# Substitutions in a nanobody directed at a halobacterial cupin protein

The binder, a nanobody, covered a patch of strands and adjoining loops on a cupin domain-containing protein from Halobacteria. This surface mixed charged side chains with hydrophobic ones and accessible backbone. All structures and binding outcomes described here were computed, not measured.

Target sequence: MRKARIEEIDSWMGPAGIKRPLTEALGTEDVAINYYELDPGESFAFGYHRHEGQEEVFYVLEGEATFETGEPRGGSESTSGGTASEDGEETVSAGEAVRFAPGEWQQGRNRGEGRVRALALGAPQESGETTILRECPDCGERTEQGIDRAGDADALVTRCVDCGAETGRFT

Starting binder sequence: QLQLVESGGGLVQAGGSMRLSCAASGFSVIKAMGWHRQAPGKQRELVAKINGDDIRYDDSVKGRFTISRDNTKNTVYLQMNSLKVEDTAVYYCAAAAYEEGLFFIYWGQGTQVTVSS

Here is the predicted structure of the unmutated complex.
């Protein structure tokens, strides 16, 4: 049996203001567990993404998170006339949970004015390949991203894998 | 231990040729490899990249530089022909490689290429 205080776990650099991994602290082997806090405008993820081998569950503890979902090239178009929303979005409020199957595209963010607190669980613990998409200013379209630890070590940078352009910067 | 080790840089006359090599070790899965360069007082810029069959070049080097990759050795090469003084820079090998479910970009230490007139 292992117990951890979330407040004692260091926050990791990324798109969320707070990301505190419980996986190592608890010694979980079959699941990944992360605690998140999002200020207005923040996201759980570096971009619109999918995990090839991992299902992921978000349980919202406080506030309201908005999750974009659907195929990046055909998903929103195929749902444009559907009841699931033409924009492929779902709002998840405190006390609610959402699940994404392996390979399902998603990005959650705080579009409100208050703080979001959430737990994220992934199984299996290792996600397999994760594909991240962001708009690339030089290519003029959404492209795959790699994470650059920047020469400054105090930032993570998303870069277009095709041309190397910086598309995001996170501290 | 993850490493990218560049070799082949040095001094060359304008109009000459040079071949850079970069060997990757300790990586489990490498998605893409490439070369960037940084001239004094300038930002690092992409020179060439290879991702499977997708090859891209900066416009300033098209027709003069050729990137190739030997997947059995996890090695990327940059053949540089018709070199110009403007090609003088530190050349960095880069790899987008799998770590913790994400592709991170890793950098070599760089190799100096100096083109003299």
């Amino acid at each position: 049996m292992r117990k951890a205080r979330i407040e004692e776990i260091d926050s990791w650099m990324g798109p969320a203001g707070i990301k505190r991994p419980l996986t190592e602290a608890l010694g979980t082997e079959d699941v990944a567990i992360n605690y998140y806090e999002l200020d207005p405008g923040e996201s759980f993820a570096f971009g619109y993404h999918r995990h090839e081998g991992q299902e992921e569950v978000f349980y919202v503890l406080e506030g309201e998170a908005t999750f974009e979902t659907g195929e990046p090239r055909g998903g929103s178009e195929s749902t444009s006339g559907g009841t699931a929303s033409e924009d492929g979005e779902e709002t998840v409020s405190a006390g609610e949970a959402v699940r994404f199957a392996p390979g399902e595209w998603q990005q959650g963010r705080n579009r409100g004015e208050g703080r979001v607190r959430a737990l994220a669980l992934g199984a299996p613990q290792e996600s397999g390949e994760t594909t991240i998409l962001r708009e690339c200013p030089d290519c003029g379209e959404r492209t795959e991203q790699g994470i650059d630890r920047a020469g400054d070590a105090d930032a993570l940078v998303t870069r277009c894998v095709d041309c190397g352009a910086e598309t995001g910067r996170f501290t | 231990q993850l490493q990218l080790v560049e070799s082949g840089g040095g001094l060359v006359q304008a109009g000459g040729s040079m071949r850079l090599s970069c060997a990757a070790s300790g990586f489990s899965v490498i998605k893409a490899m490439g070369w960037h360069r940084q001239a004094p007082g300038k930002q690092r810029e992409l020179v060439a990249k290879i991702n499977g069959d997708d090859i891209r070049y900066d416009d300033s080097v098209k027709g003069r530089f050729t990137i190739s990759r030997d997947n059995t050795k996890n090695t990327v090469y940059l053949q540089m022909n018709s070199l110009k003084v403007e090609d003088t820079a530190v050349y960095y090998c880069a790899a987008a490689a799998y770590e913790e479910g994400l592709f991170f970009i890793y950098w070599g230490q760089g190799t100096q290429v100096t083109v003299s007139s």

Residues are numbered sequentially along each chain, without an antibody scheme. At the start, the binder's CDR3 loop formed backbone hydrogen bonds with target Thr130 and Ile147. Binder Lys31, Arg56 and Glu99 formed salt bridges with target Glu144, Asp162 and Arg149, respectively. Each trial modified the current lead, initially the starting binder.

## Trial 1: p.Leu102His and p.Tyr106Trp

In CDR3, Leu102 rested against target Thr130 and Ile132, while Tyr106 grazed target Arg149. When both substitutions were applied, predicted binding went down. No reliable binding arrangement emerged. Polar histidine may have suited target Ile132 poorly, but its effect was not isolated.

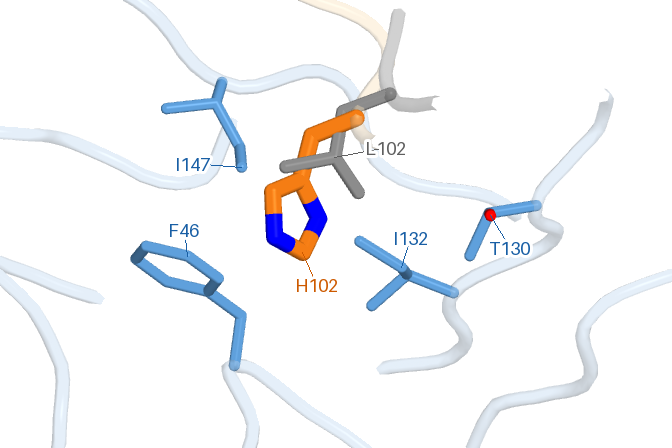
The p.Leu102His site, with the old side chain gray, the new one orange, and target residues including Thr130 and Ile132 blue. Throughout, dashed lines are the polar contacts of just the one model drawn; some don't hold up in repeat predictions, and the text doesn't count them.

## Trial 2: p.Val29Ile and p.Tyr98Trp

Val29 in CDR1 had no persistent target contact. Tyr98 in CDR3 lay against target Gly128 and Glu129, hydrogen-bonding to the former's backbone. Computationally, the variant bound less favorably than the current lead. Its placement was uncertain, possibly because tryptophan lacks tyrosine's hydroxyl, although either substitution could have been responsible.

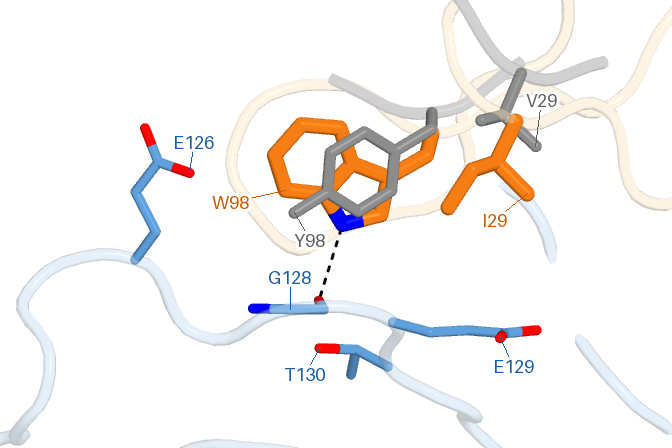
Substitutions p.Tyr98Trp and p.Val29Ile, with target Gly128 and Glu129.

## Trial 3: p.Ala32Val and p.Ile105Trp

Ala32 in CDR1 scarcely reached target Val161. Ile105 in CDR3 contacted target Gly146, Asp148 and Arg159 and shared a backbone hydrogen bond with target Ile147. Together, the substitutions produced much tighter predicted binding, and the variant became the current lead.

Val32 now pressed against target Val161. Trp105 retained isoleucine's contacts, extended to target Cys160, Val161 and Gly164, and hydrogen-bonded to the backbone of target Arg159. The larger side chains probably covered this surface more fully, outweighing the lost salt bridge between binder Arg56 and target Asp162.

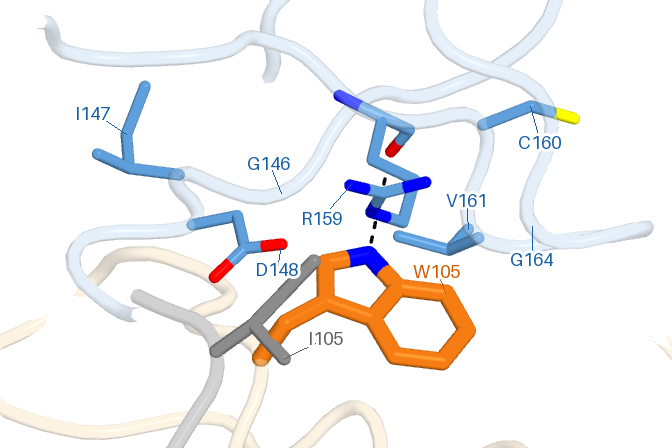
Substitution p.Ile105Trp, with target Gly146, Asp148, Arg159 and Val161.

## Trial 4: p.Val32His and p.Asn51Lys

Val32 sat against target Val161, and Asn51 in CDR2 lightly touched target Val161 and Asp162. The variant lost predicted affinity. His32 kept the contact with target Val161 and added a hydrogen bond to its backbone, but binder Lys31 and Ala96 lost their packing there. Lys51 made only marginal contacts, perhaps too little to compensate.

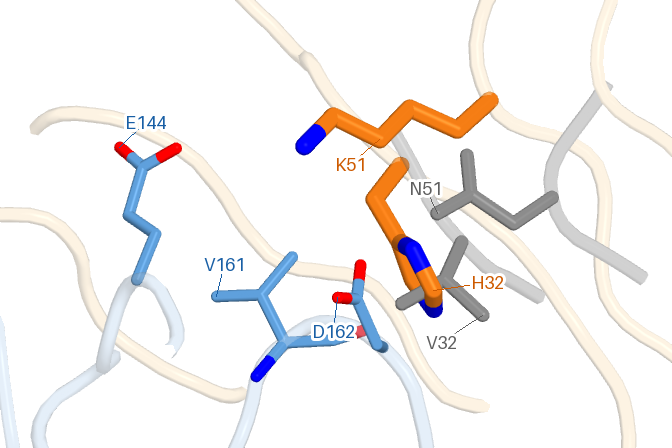
Substitutions p.Val32His and p.Asn51Lys, with target Glu144, Val161 and Asp162.

## Trial 5: p.Ala96Pro

Ala96 in CDR3 also contacted target Val161. Swapping in proline left a weaker predicted binder. Pro96 preserved that contact, but binder Lys31 and Val32 lost theirs, and Lys31 lost its salt bridge to target Glu144. The rigid proline may have displaced neighboring CDR1.

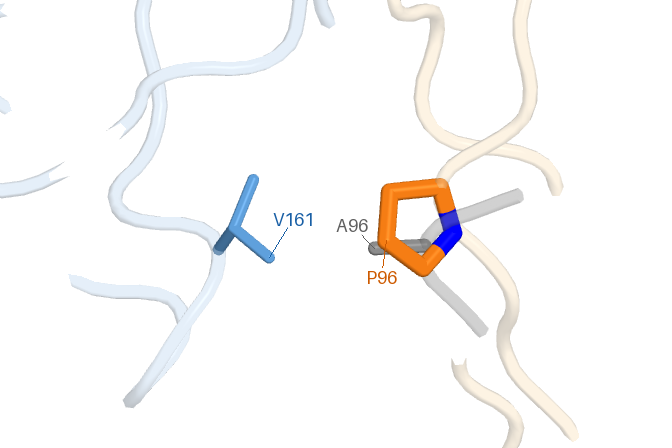
Substitution p.Ala96Pro, with target Val161.

## Trial 6: p.Asn51Tyr and p.Phe104Gly

Asn51 bordered target Val161 and Asp162, while Phe104 in CDR3 lay across target Ile147 and Arg149. With both replaced, predicted binding fell sharply. No dependable complex was obtained. Removing the aromatic ring was a plausible cause, though crowding by Tyr51 could not be excluded.

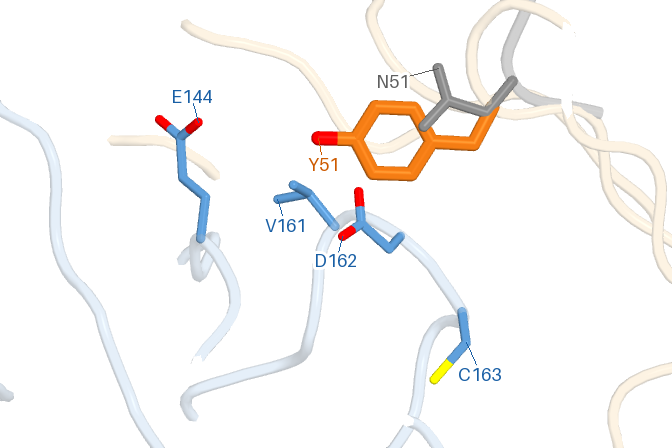
Substitution p.Asn51Tyr, overlaid on the earlier design's pose, with target Val161 and Asp162.

## Trial 7: p.Val32His and p.Ala96Asn

Val32 and Ala96 both rested on target Val161. Computationally, the variant bound more favorably than the current lead and replaced it. Both new residues still contacted target Val161, while target Asp162 gained a salt bridge with binder Lys49 and packing from binder Arg56. Because His32 had also appeared in trial 4, the difference apparently lay in its partner substitution, although the contacts did not clearly show why.

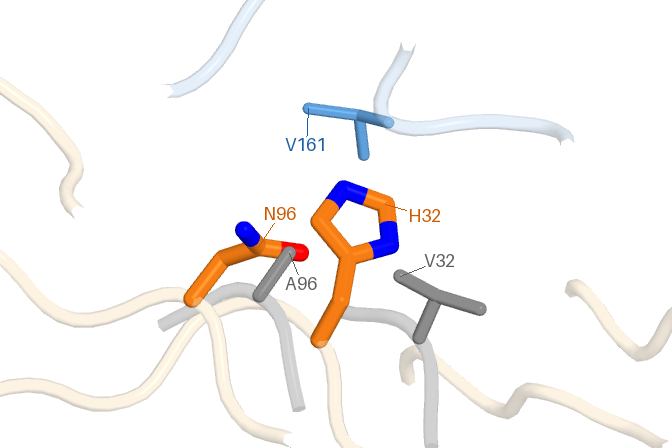
Substitutions p.Val32His and p.Ala96Asn, with target Val161.

## Trial 8: p.Gly101Arg and p.Trp105Gln

Gly101 in CDR3 hydrogen-bonded through its backbone to target Thr130, and Trp105 covered the patch around target Gly146, Arg159 and Val161. The substitutions produced far weaker predicted binding. The binder could not be placed reliably. Glutamine probably covered less of that patch, and arginine may have strained the loop.

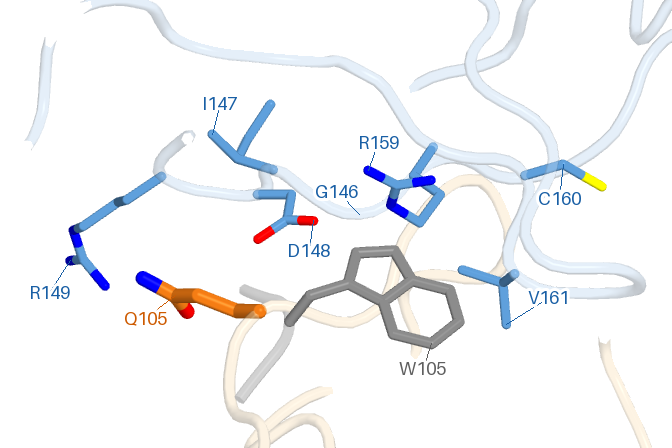
Substitution p.Trp105Gln, overlaid on the earlier design's pose, with target Gly146, Asp148 and Arg159.

## Trial 9: p.Arg56Glu and p.Gly101Ser

Arg56 in CDR2 formed a salt bridge with target Asp162, and Gly101 bonded to target Thr130. The variant lost modelled affinity. It adopted a different pose, with Glu56 disengaged and Ser101 only skimming target Lys19, His51 and Ser127. Repulsion from target Asp162, reduced loop flexibility, or both may have contributed.

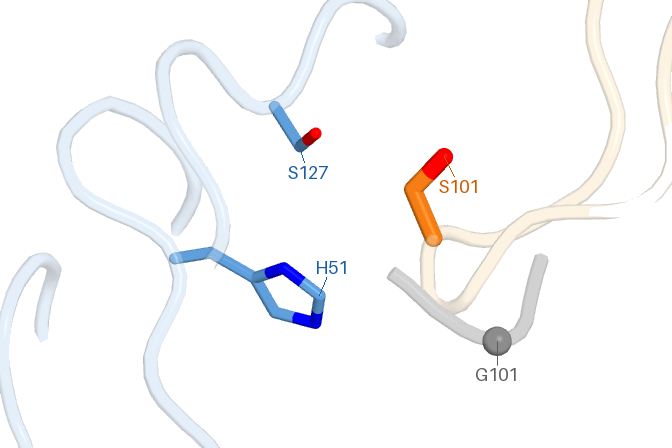
Substitution p.Gly101Ser, with the old binder overlaid on the new pose beside target His51 and Ser127.

## Trial 10: p.Phe103Leu

Phe103 in CDR3 engaged the target only through a backbone hydrogen bond with Ile147. Swapping in leucine gave a much stronger predicted binder, which became the current lead. Leu103 kept that bond and settled against target Glu144. The smaller, branched side chain probably fitted better beside this strand. The gain came despite lost contacts from binder Lys49 to target Asp162 and from binder Asn96 to target Val161.

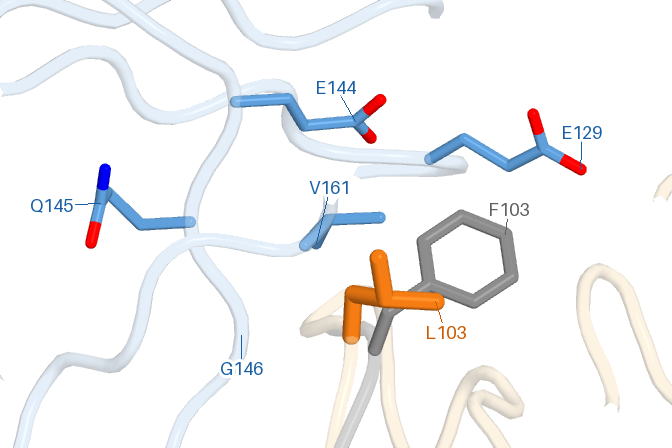
Substitution p.Phe103Leu, with target Glu129, Glu144 and Gly146.

## Trial 11: p.His32Ala and p.Trp105Asp

His32 and Trp105 both touched target Val161, with Trp105 also covering target Gly146, Asp148, Arg159 and Gly164. When both were replaced, predicted binding went down. Ala32 hardly reached the target, and Asp105 lost contact with target Arg159, Val161 and Gly164. Its negative charge also lay near target Asp148, probably adding repulsion to the lost packing.

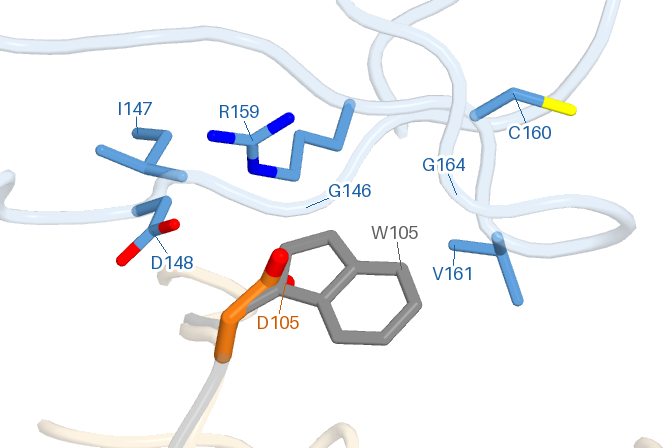
Substitution p.Trp105Asp, with target Asp148, Arg159 and Val161.

## Trial 12: p.Trp105Leu

Trp105, which spanned the target strands bearing Asp148 and Arg159, was changed alone. Computationally, the variant bound far less favorably than the current lead. Leu105 retained only the backbone bond to target Ile147 and contact with target Asp148. Hydrophobicity alone thus seemed insufficient without tryptophan's reach and hydrogen-bond donor.

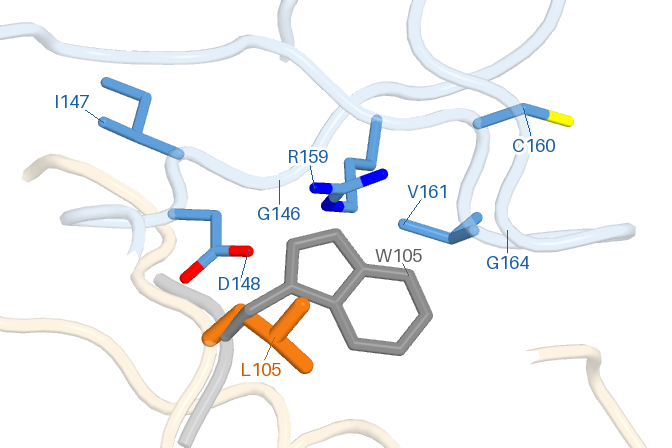
Substitution p.Trp105Leu, with target Ile147, Asp148 and Arg159.

## Trial 13: p.Phe104Trp

Phe104 lay against target Ile147 and Arg149. Tryptophan produced essentially unaltered predicted binding and was not carried forward. Trp104 kept both contacts and added target Leu156, suggesting that phenylalanine already supplied most of the useful packing.

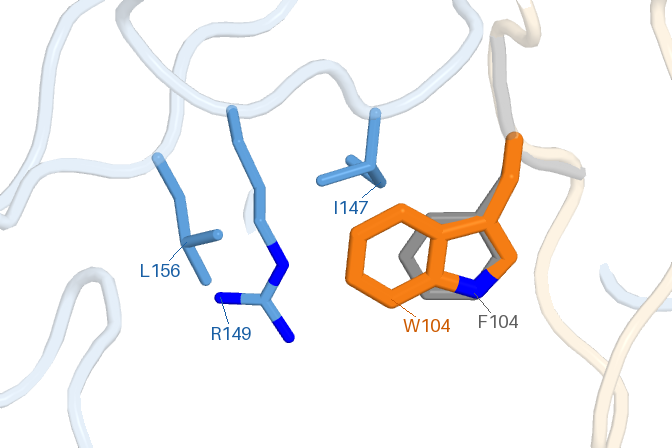
Substitution p.Phe104Trp, with target Ile147, Arg149 and Leu156.

## Trial 14: p.Leu103His and p.Tyr106Phe

Leu103 rested on target Glu144, and Tyr106 brushed target Arg149. The variant suffered a large loss of predicted affinity. His103 contacted target Glu129 and exchanged packing against target Glu144 for a hydrogen bond, while Phe106 remained peripheral. That bond may not have repaid the cost of removing water from histidine, but the substitutions were not separated.

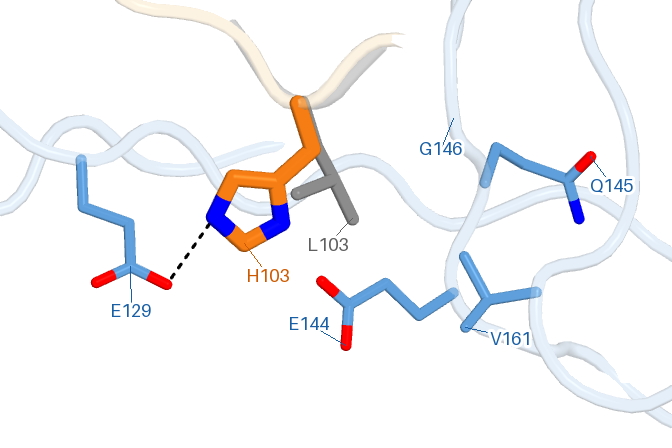
Substitution p.Leu103His, with target Glu129 and Glu144.

## Trial 15: p.Tyr98Asn and p.Phe104Lys

Tyr98 contacted target Glu129, and Phe104 covered target Ile147 and Arg149. Swapping in asparagine and lysine left a far weaker predicted binder. Asn98 kept its contact, but Lys104 only grazed target Ile147, and binder Glu99 lost its salt bridge to target Arg149. Lysine probably sacrificed aromatic packing and may have repelled that arginine.

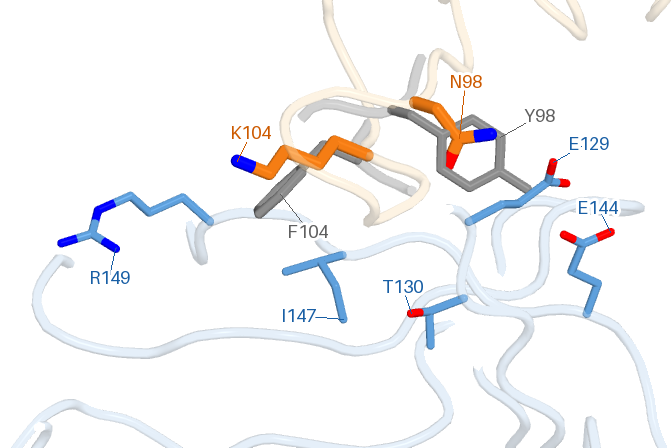
Substitutions p.Tyr98Asn and p.Phe104Lys, with target Glu129, Ile147 and Arg149.

## Trial 16: p.Tyr98Pro and p.Gly101Met

Tyr98 leaned on target Glu129, and Gly101 hydrogen-bonded to target Thr130. With both substitutions applied, predicted binding declined. Pro98 made no lasting contact, whereas Met101 preserved the hydrogen bonds and added packing against target Glu126, Ser127 and Gly128. Losing tyrosine or stiffening the loop may have outweighed those additions.

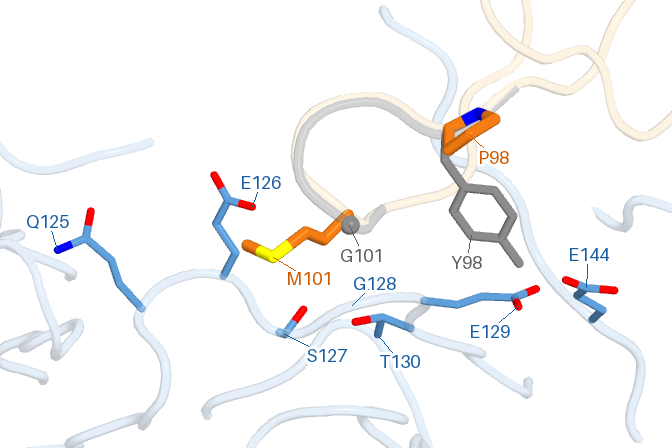
Substitutions p.Gly101Met and p.Tyr98Pro, with target Glu126 through Thr130.

## The resulting design

The trial 10 variant ranked best overall, carrying p.Ala32His, p.Ala96Asn, p.Phe103Leu and p.Ile105Trp relative to the start. Its predicted binding was far better than the starting binder's, and its interface was modelled with confidence.

Final binder sequence: QLQLVESGGGLVQAGGSMRLSCAASGFSVIKHMGWHRQAPGKQRELVAKINGDDIRYDDSVKGRFTISRDNTKNTVYLQMNSLKVEDTAVYYCAANAYEEGLLFWYWGQGTQVTVSS

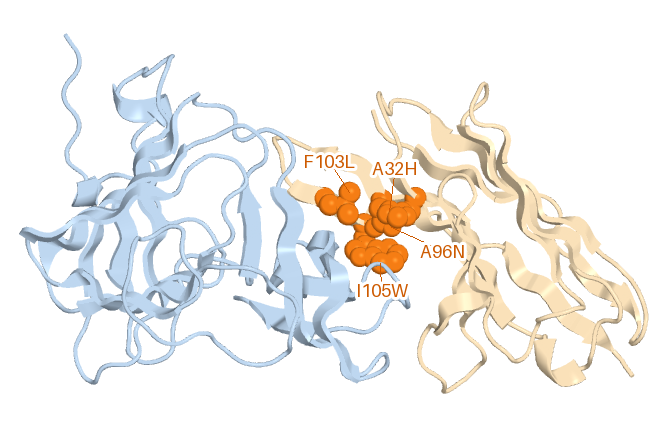
The final complex, with the target pale blue, the binder pale orange, and side chains differing from the start as orange spheres.

## What the predictions favored

The predictions favored a CDR3 whose backbone bonded to target Thr130 and Ile147, supported by side chains at binder positions 103 to 105. Position 103 did best with leucine against target Glu144. Position 104 accepted either phenylalanine or tryptophan over target Ile147 and Arg149. Position 105 favored tryptophan, broad enough to reach target Val161 and able to bond to the backbone of target Arg159.

Around this core, the best design paired His32 with Asn96 near target Val161 and kept salt bridges from binder Lys31 and Glu99 to target Glu144 and Arg149.

The predictions argued against smaller side chains at binder position 105 and proline at 96. On the less direct evidence of paired substitutions, they also disfavored histidine at 103, glycine or lysine at 104, a negative charge at 56, and the tested replacements of Tyr98, Gly101 and Leu102.